Q: The target is a DsrE family protein from Lactobacillaceae: METKILLHVDQLDRIGEMTSNLTNLLNYRANHPDDHLAVIVVLNGDAIMATLTPSFREQVATFLQAPDVAFHACHNSLNSHGINPNQLQSGVEVVEAGVVDLAIQQDRGFRYIKP

The starting binder is a nanobody, numbered sequentially along its chain: QVQLQESGGGLVQAGGSLRLSCAASGRPLSELFNGWFRKAPGKEREFVAAIFEDDPEIYYADSVKGRFAFSRDNAKNTVYLQMNSLKPEDTAVYYCVALGLVPDDDDDLVVQVYWGQGTQVTVSS

Modelled complex:
């Protein structure tokens, strides 16, 4: 049983719901050790501003200790918000365009969920 | 619980200046991400300026860089947006925002976002 989840966050005020959903998914995975669950979080739009907050960075560092969890940041959104990609924490992957990345991951079987 | 109240909006002619204020209660803004966003009619809300809780650098959208100046007064728990050289395209409702960690019902830390009610800025040509 392999489940692939794609969490798409493009609004700053949805970051809290995304972190709650990811926590719940990881708890589910811990309680179902025979199931494989992979999660990609894609951040674009105004949600990109969270990537520099110490609060968010701390949570992401914790989430990234789990296997098969990834965070993708849209390069176009970073540019429009004046954020240099070099300012991102280790482990956050920059993708050229968030919407293209969403399409690519769905082609790889990731199921789209917008928190 | 954080509450944010914006003030200082109004009508101004192009090339003019306004200073927006956002007073916070509940938590020190020095412990939070705090910033300004704006929403023009028919557009999505867009980023204007922000400061992060552990970073003295201030971030600006390219469209306002060099014209707007963000500042924070910790003693008054207030942030400001000085807007100079205003253009008609700066017309929008300006929202103050704060973001930080809060405990949820299970004492896990979650990200909470707080928005003010907004203040209207209208720039006439």

Where do they meet?

A: On a mostly helical surface of the target. The binder's framework residues Phe37, Phe47 and Trp115 cover target Leu12, Asp13, Asp46, Met49 and His81. CDR1 touches target Met49 and Thr53, CDR2 lies along the stretch from Met49 to Ser55 and reaches Gln87, and CDR3 extends from Leu12 across to Gln59. Every structure here, like every gain, loss or tie, is a computed estimate, not a measurement.

Q: Would you expect G100Y+L109V+V113N to help the binder engage the target?

A: No, it should hinder engagement. In the starting design, these CDR3 positions graze target Ser55, make a backbone hydrogen bond to Gln59 and rest against Asp13, respectively. The variant has no reliable pose, so its contacts cannot tell us which change is responsible. The starting design remains the incumbent, the best so far.

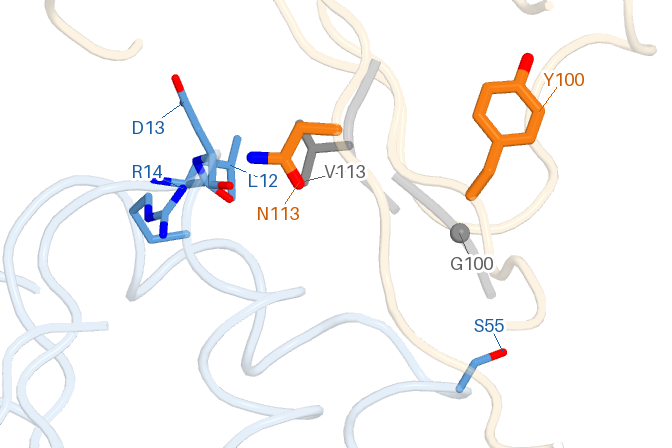
V113N and G100Y near target Leu12, Asp13, Arg14 and Ser55, with old side chains gray, new ones orange and target residues blue. In every panel, a dashed line is a polar contact in that particular model; the discussion ignores those that don't recur across predictions.

Q: Is G100K+L101I+D107G bad news for binding?

A: No, predicted binding rises sharply, and this becomes the incumbent. The pose shifts. Where binder Leu101 lay against target Ser55 and Gln59, Ile101 nestles against Ala50 and Thr53 and hydrogen-bonds to Ser55 through the backbone. Gly107 makes a backbone hydrogen bond to target Gln59 that Asp107 lacked, while Lys100 has no lasting contact.

Elsewhere, binder Phe37 trades target Leu12 for Met49, Tyr59 gains Ile83, Asp108 gains Ser20, and Phe33 and Leu99 leave Thr53. Glycine's flexibility and isoleucine's branched shape may let CDR3 settle better, but the credit belongs to the set.

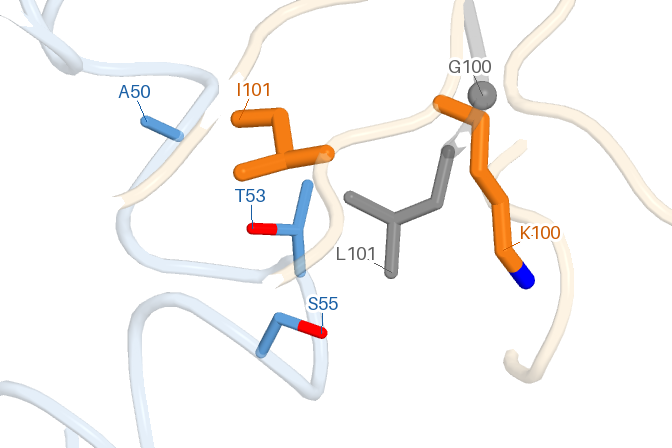
L101I and G100K near target Ala50, Thr53 and Ser55, with the old binder laid onto the new pose.

Q: How does binding shift, if at all, with D54N+Y59H+L109R?

A: It is predicted to shift far downward, with no dependable pose. In the incumbent, binder Asp54 only brushes target Pro54, but Tyr59 lies against Leu52, Ile83 and Gln87, hydrogen-bonding to the last. Binder Leu109 sits among target Ile15, Thr19, Ser55, Phe56 and Gln59. A charged arginine may suit that partly greasy pocket poorly, and histidine lacks tyrosine's reach, though neither change is isolated.

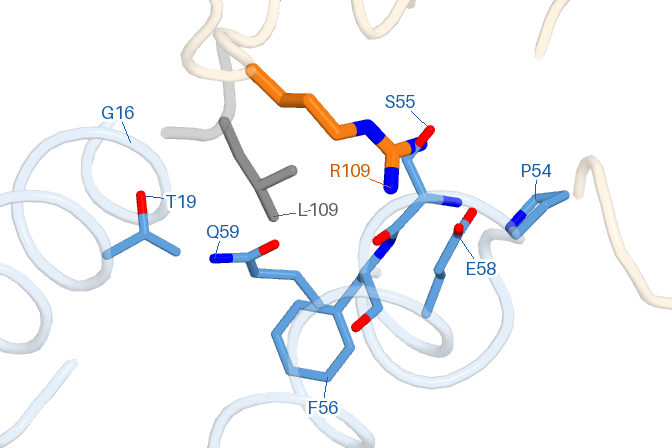
L109R near target Thr19, Ser55, Phe56 and Gln59, with the variant laid onto the earlier design's pose.

Q: Should P103R, in CDR3, help engagement?

A: Predicted engagement is about the same, so the incumbent stays. Binder Pro103 just skims target Ser55, whereas Arg103 forms a salt bridge with Glu58 and a hydrogen bond with Gln59. Binder Glu53 meanwhile loses target Pro54. The new polar bonds may merely repay the cost of shedding water and ordering a long side chain.

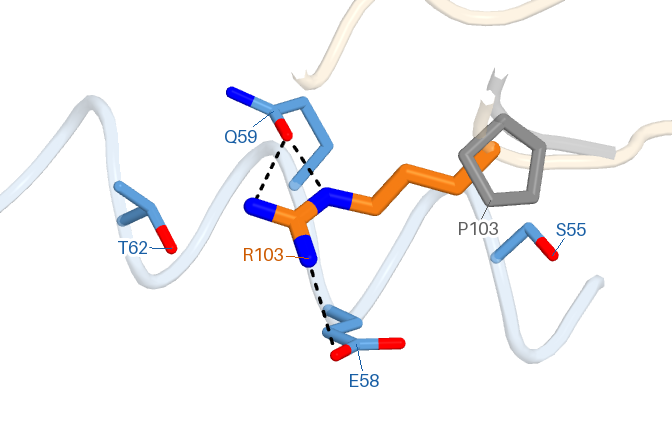
P103R beside target Ser55, Glu58, Gln59 and Thr62.

Q: Does E53F+Y59A+I101S hurt binding?

A: Yes, predicted binding suffers badly, and no trustworthy pose emerges. Binder Glu53 had rested on target Pro54. Alanine removes the ring and hydroxyl that binder Tyr59 presented to target Leu52, Ile83 and Gln87, and serine removes most of Ile101's bulk beside Ala50 and Thr53. Lost packing is a plausible cause, but the blame cannot be divided.

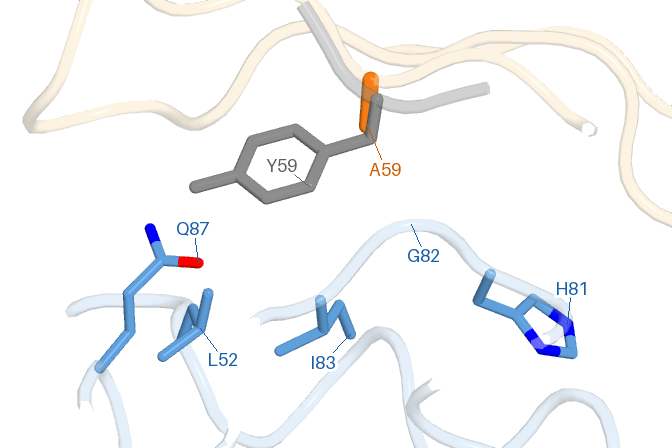
Y59A near target Leu52, His81, Gly82, Ile83 and Gln87.

Q: Which way does binding move with I101N alone?

A: Steeply downward, in the prediction. Binder Asn101 still hydrogen-bonds to target Ser55 but gives up isoleucine's contacts with Ala50 and Thr53. Further along CDR3, Asp108 loses target Ser20 and Thr23, and Leu109 swaps its backbone hydrogen bond from Thr19 to Gln59. Binder Phe37 and Val113 pick up target Leu12, which evidently does not compensate. A nonpolar side chain at 101 seems to anchor the loop, so Ile101 stays.

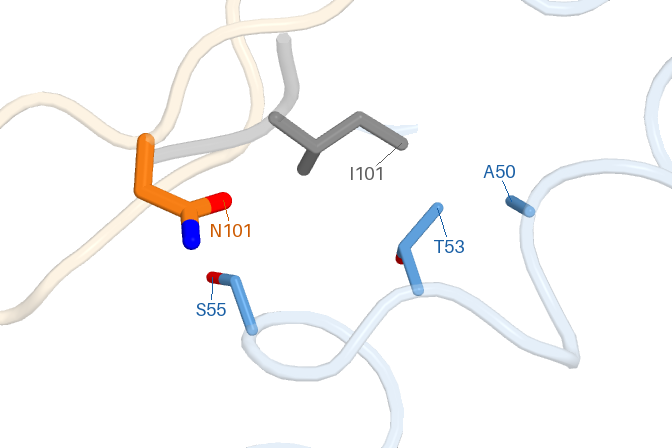
I101N beside target Ala50, Thr53 and Ser55.

Q: Would you expect I58T to improve engagement?

A: No, computed engagement seems essentially unaffected. Neither isoleucine nor threonine at this CDR2 position keeps in touch with the target, which probably explains why added polarity matters so little. The change is not kept.

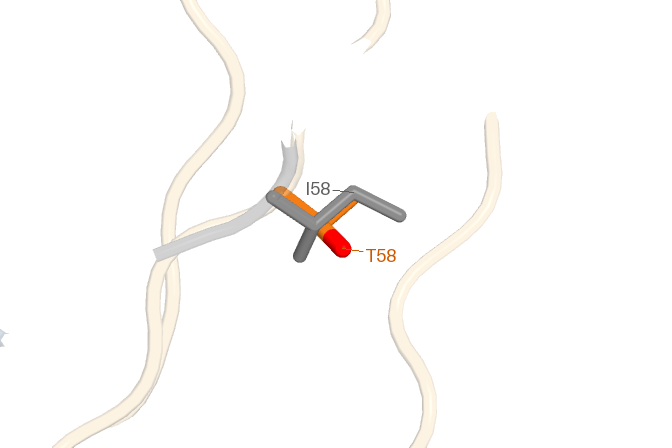
I58T, with no target residue close enough to be drawn.

Q: Is F33L, in CDR1, bad for binding?

A: No, predicted binding improves, and Leu33 joins the incumbent. Both phenylalanine and leucine lean on target Met49, so the contacts do not explain the gain. Perhaps the smaller, still hydrophobic side chain fits more comfortably against the methionine.

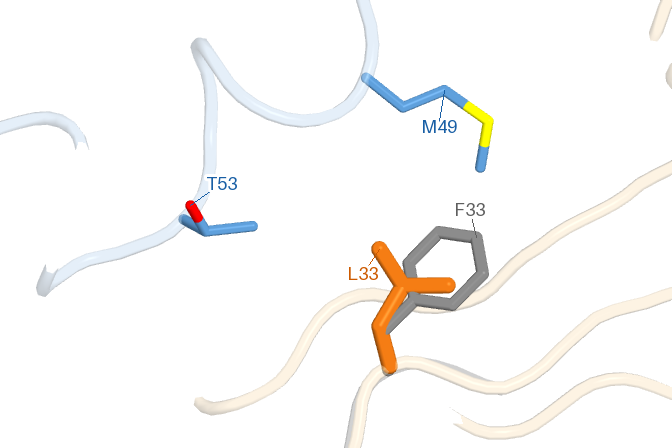
F33L next to target Met49 and Thr53.

Q: With Leu33 in place, how does P103R shift binding?

A: The prediction hardly moves, and Pro103 stays. Binder Arg103 again pairs with target Glu58 and hydrogen-bonds to Gln59. This time binder Gly107 loses its backbone hydrogen bond to Gln59 and Asp108 loses its bond to Thr23, so the gains and losses may cancel.

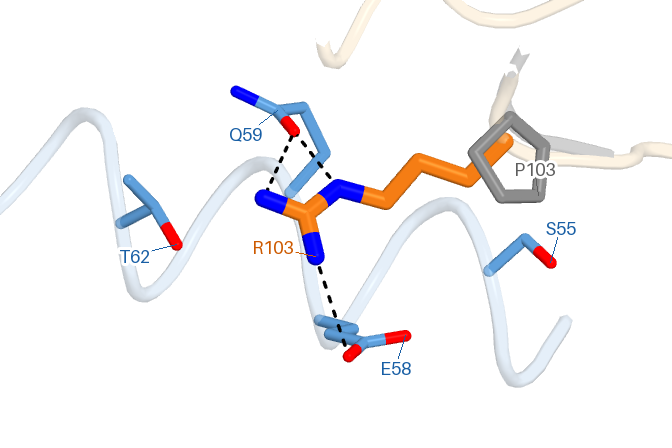
P103R with target Ser55, Glu58, Gln59 and Thr62.

Q: Would P103K+G107Y+L109A help the binder engage?

A: No, it should hinder engagement severely. Binder Lys103 and Tyr107 only graze target Gln59, and the backbone hydrogen bond made by Gly107 is gone. Ala109 holds on to target Thr19, backbone bond included, but no longer reaches Ile15, Ser55, Phe56 or Gln59. Emptying that pocket probably costs something, as may stiffening the loop at 107, but their effects cannot be separated. The set is dropped.

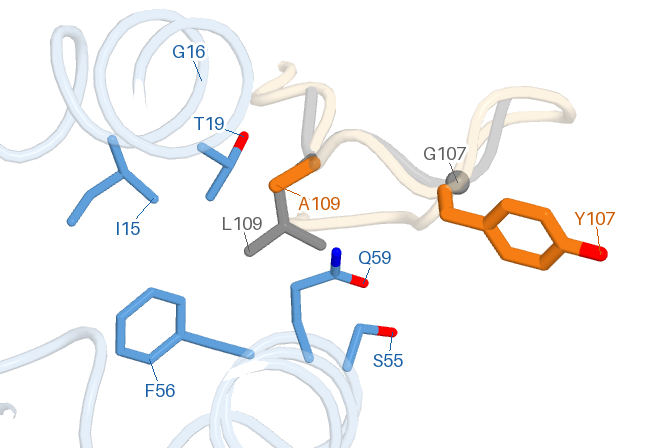
L109A and G107Y near target Ile15, Thr19, Ser55, Phe56 and Gln59.

Q: Is V111Y bad news?

A: Yes, modelled binding falls a long way. Binder Val111 touches target Ile15, and tyrosine adds Gly16 and Phe56, while binder Val113 gains Leu12 and Asp13. However, binder Ile101 loses target Ala50 and its backbone bond to Ser55, and Gly107 loses its bond to Gln59. The large ring seems to win local contact by displacing the rest of CDR3. Val111 stays.

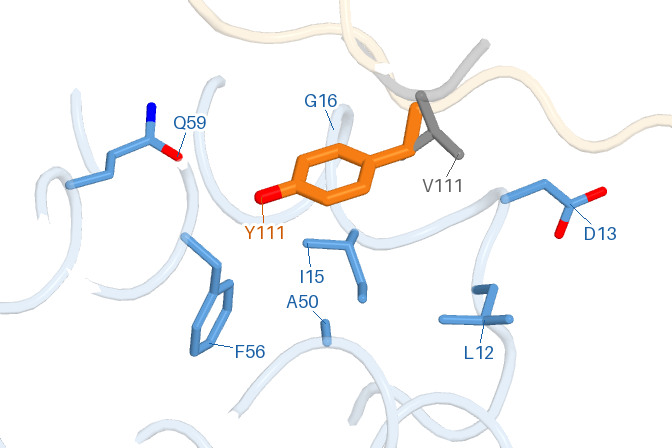
V111Y near target Leu12, Asp13, Ile15, Gly16 and Phe56.

Q: What shift, if any, comes with F52W?

A: Little or none is predicted, so Phe52 stays. This CDR2 ring covers target Met49, Leu52 and Thr53. Tryptophan keeps those contacts, reaches Ile83 and hydrogen-bonds to the backbone of Met49. There appears to be room for either aromatic, and the contacts do not show why the extras bring no benefit.

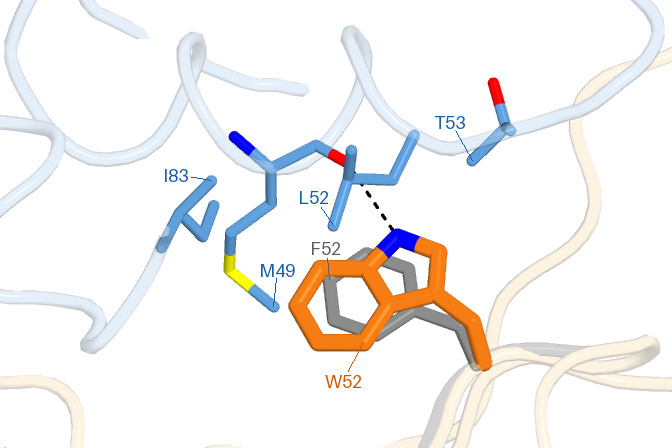
F52W against target Met49, Leu52, Thr53 and Ile83.

Q: Do you expect V113L to help?

A: Yes, it should help, and it is carried forward. In the incumbent, binder Val113 has no consistent target contact, whereas the longer leucine reaches Asp13. Binder Leu99 also gains target Leu12, though Gly107 loses its backbone bond to Gln59. Closer packing at this end of the site probably outweighs that loss.

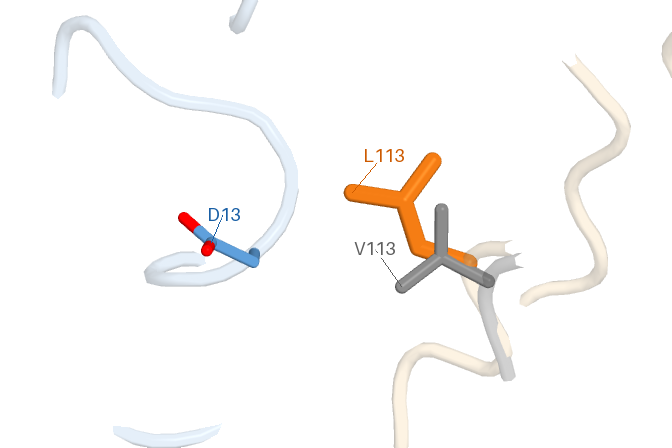
V113L beside target Asp13.

Q: Is P103R harmful once Leu113 is present?

A: No, the prediction is roughly neutral, and the incumbent stands. Binder Arg103 replaces proline's glancing touch on target Ser55 with the same bonds to Glu58 and Gln59, and Leu109 gains Ile15. No contact is lost this time, so lost contacts alone cannot explain the repeated ties. The salt bridge itself seems to be worth little.

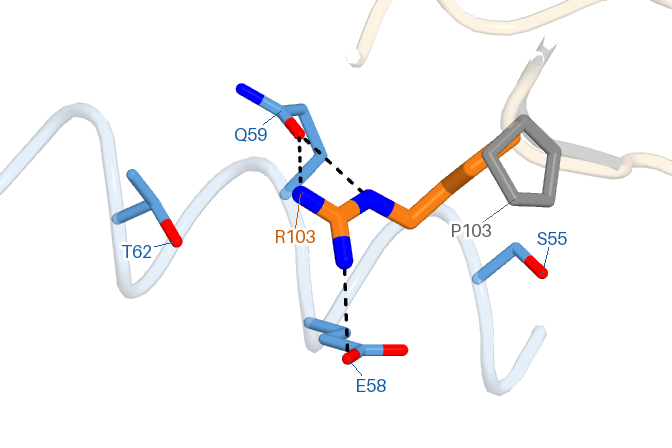
P103R near target Ser55, Glu58, Gln59 and Thr62.

Q: How does binding respond to Y59W?

A: It is predicted to drop heavily, so Tyr59 stays. Binder Trp59 still contacts target Leu52, Ile83 and Gln87 and adds Gly82, but tyrosine's hydrogen bond to Gln87 disappears. That bond, or the fit of the narrower ring, seems to matter more than added surface. This agrees with the poor showing of the sets containing histidine or alanine here.

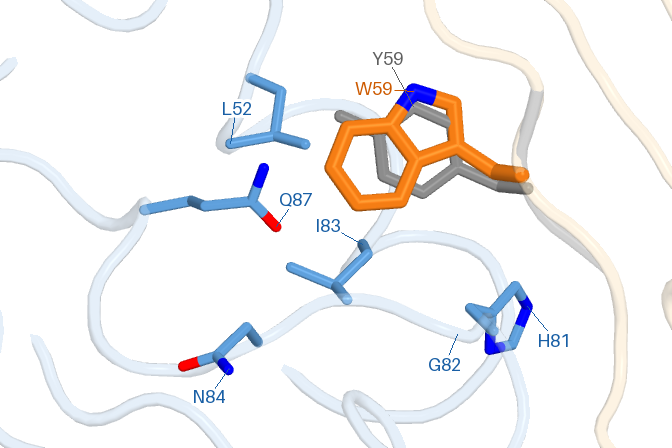
Y59W among target Leu52, Gly82, Ile83 and Gln87.

Q: Would you expect E57S to aid engagement?

A: No, modelled engagement is much the same, and the change is not adopted. Binder Glu57, in CDR2, makes only fleeting contact with target Gln87, and serine makes no steady contact, so there is probably little at stake.

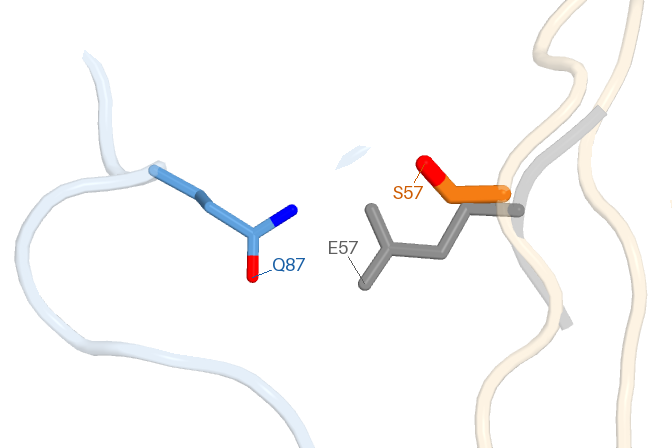
E57S near target Gln87.

Q: Which design comes out best overall?

A: The one carrying F33L+G100K+L101I+D107G+V113L, which has a confidently modelled interface and is predicted to bind far better than the start: QVQLQESGGGLVQAGGSLRLSCAASGRPLSELLNGWFRKAPGKEREFVAAIFEDDPEIYYADSVKGRFAFSRDNAKNTVYLQMNSLKPEDTAVYYCVALKIVPDDDGDLVVQLYWGQGTQVTVSS

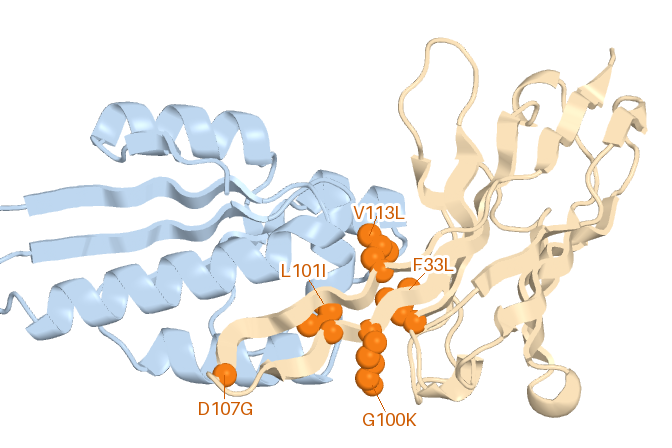
The whole final complex, with the target pale blue, the binder pale orange and side chains that differ from the start as orange spheres.

Q: What does this target want from a binder?

A: The predictions favor hydrophobic cover around target Met49, supplied by binder Leu33, Phe37, Phe47 and an aromatic at 52, with tyrosine at 59 to lie on target Leu52 and Ile83 and hydrogen-bond to Gln87.

In CDR3, they favor well-fitted aliphatic side chains: Ile101 against target Ala50 and Thr53, a compact Val111 at Ile15, and Leu113 reaching Asp13. Binder Leu109, between target Thr19 and Phe56, also looks important, although it is only ever changed in combination. The best design also has Lys100 and Gly107, whose separate contributions are unknown, and Asp108 hydrogen-bonding to target Thr23.

The predictions argue against asparagine at binder position 101, tyrosine at 111 and tryptophan at 59. They show little return from arginine at 103 or from the changes at 57 and 58. Added contacts alone are a poor guide, especially when they cost the packing and hydrogen bonds already in place.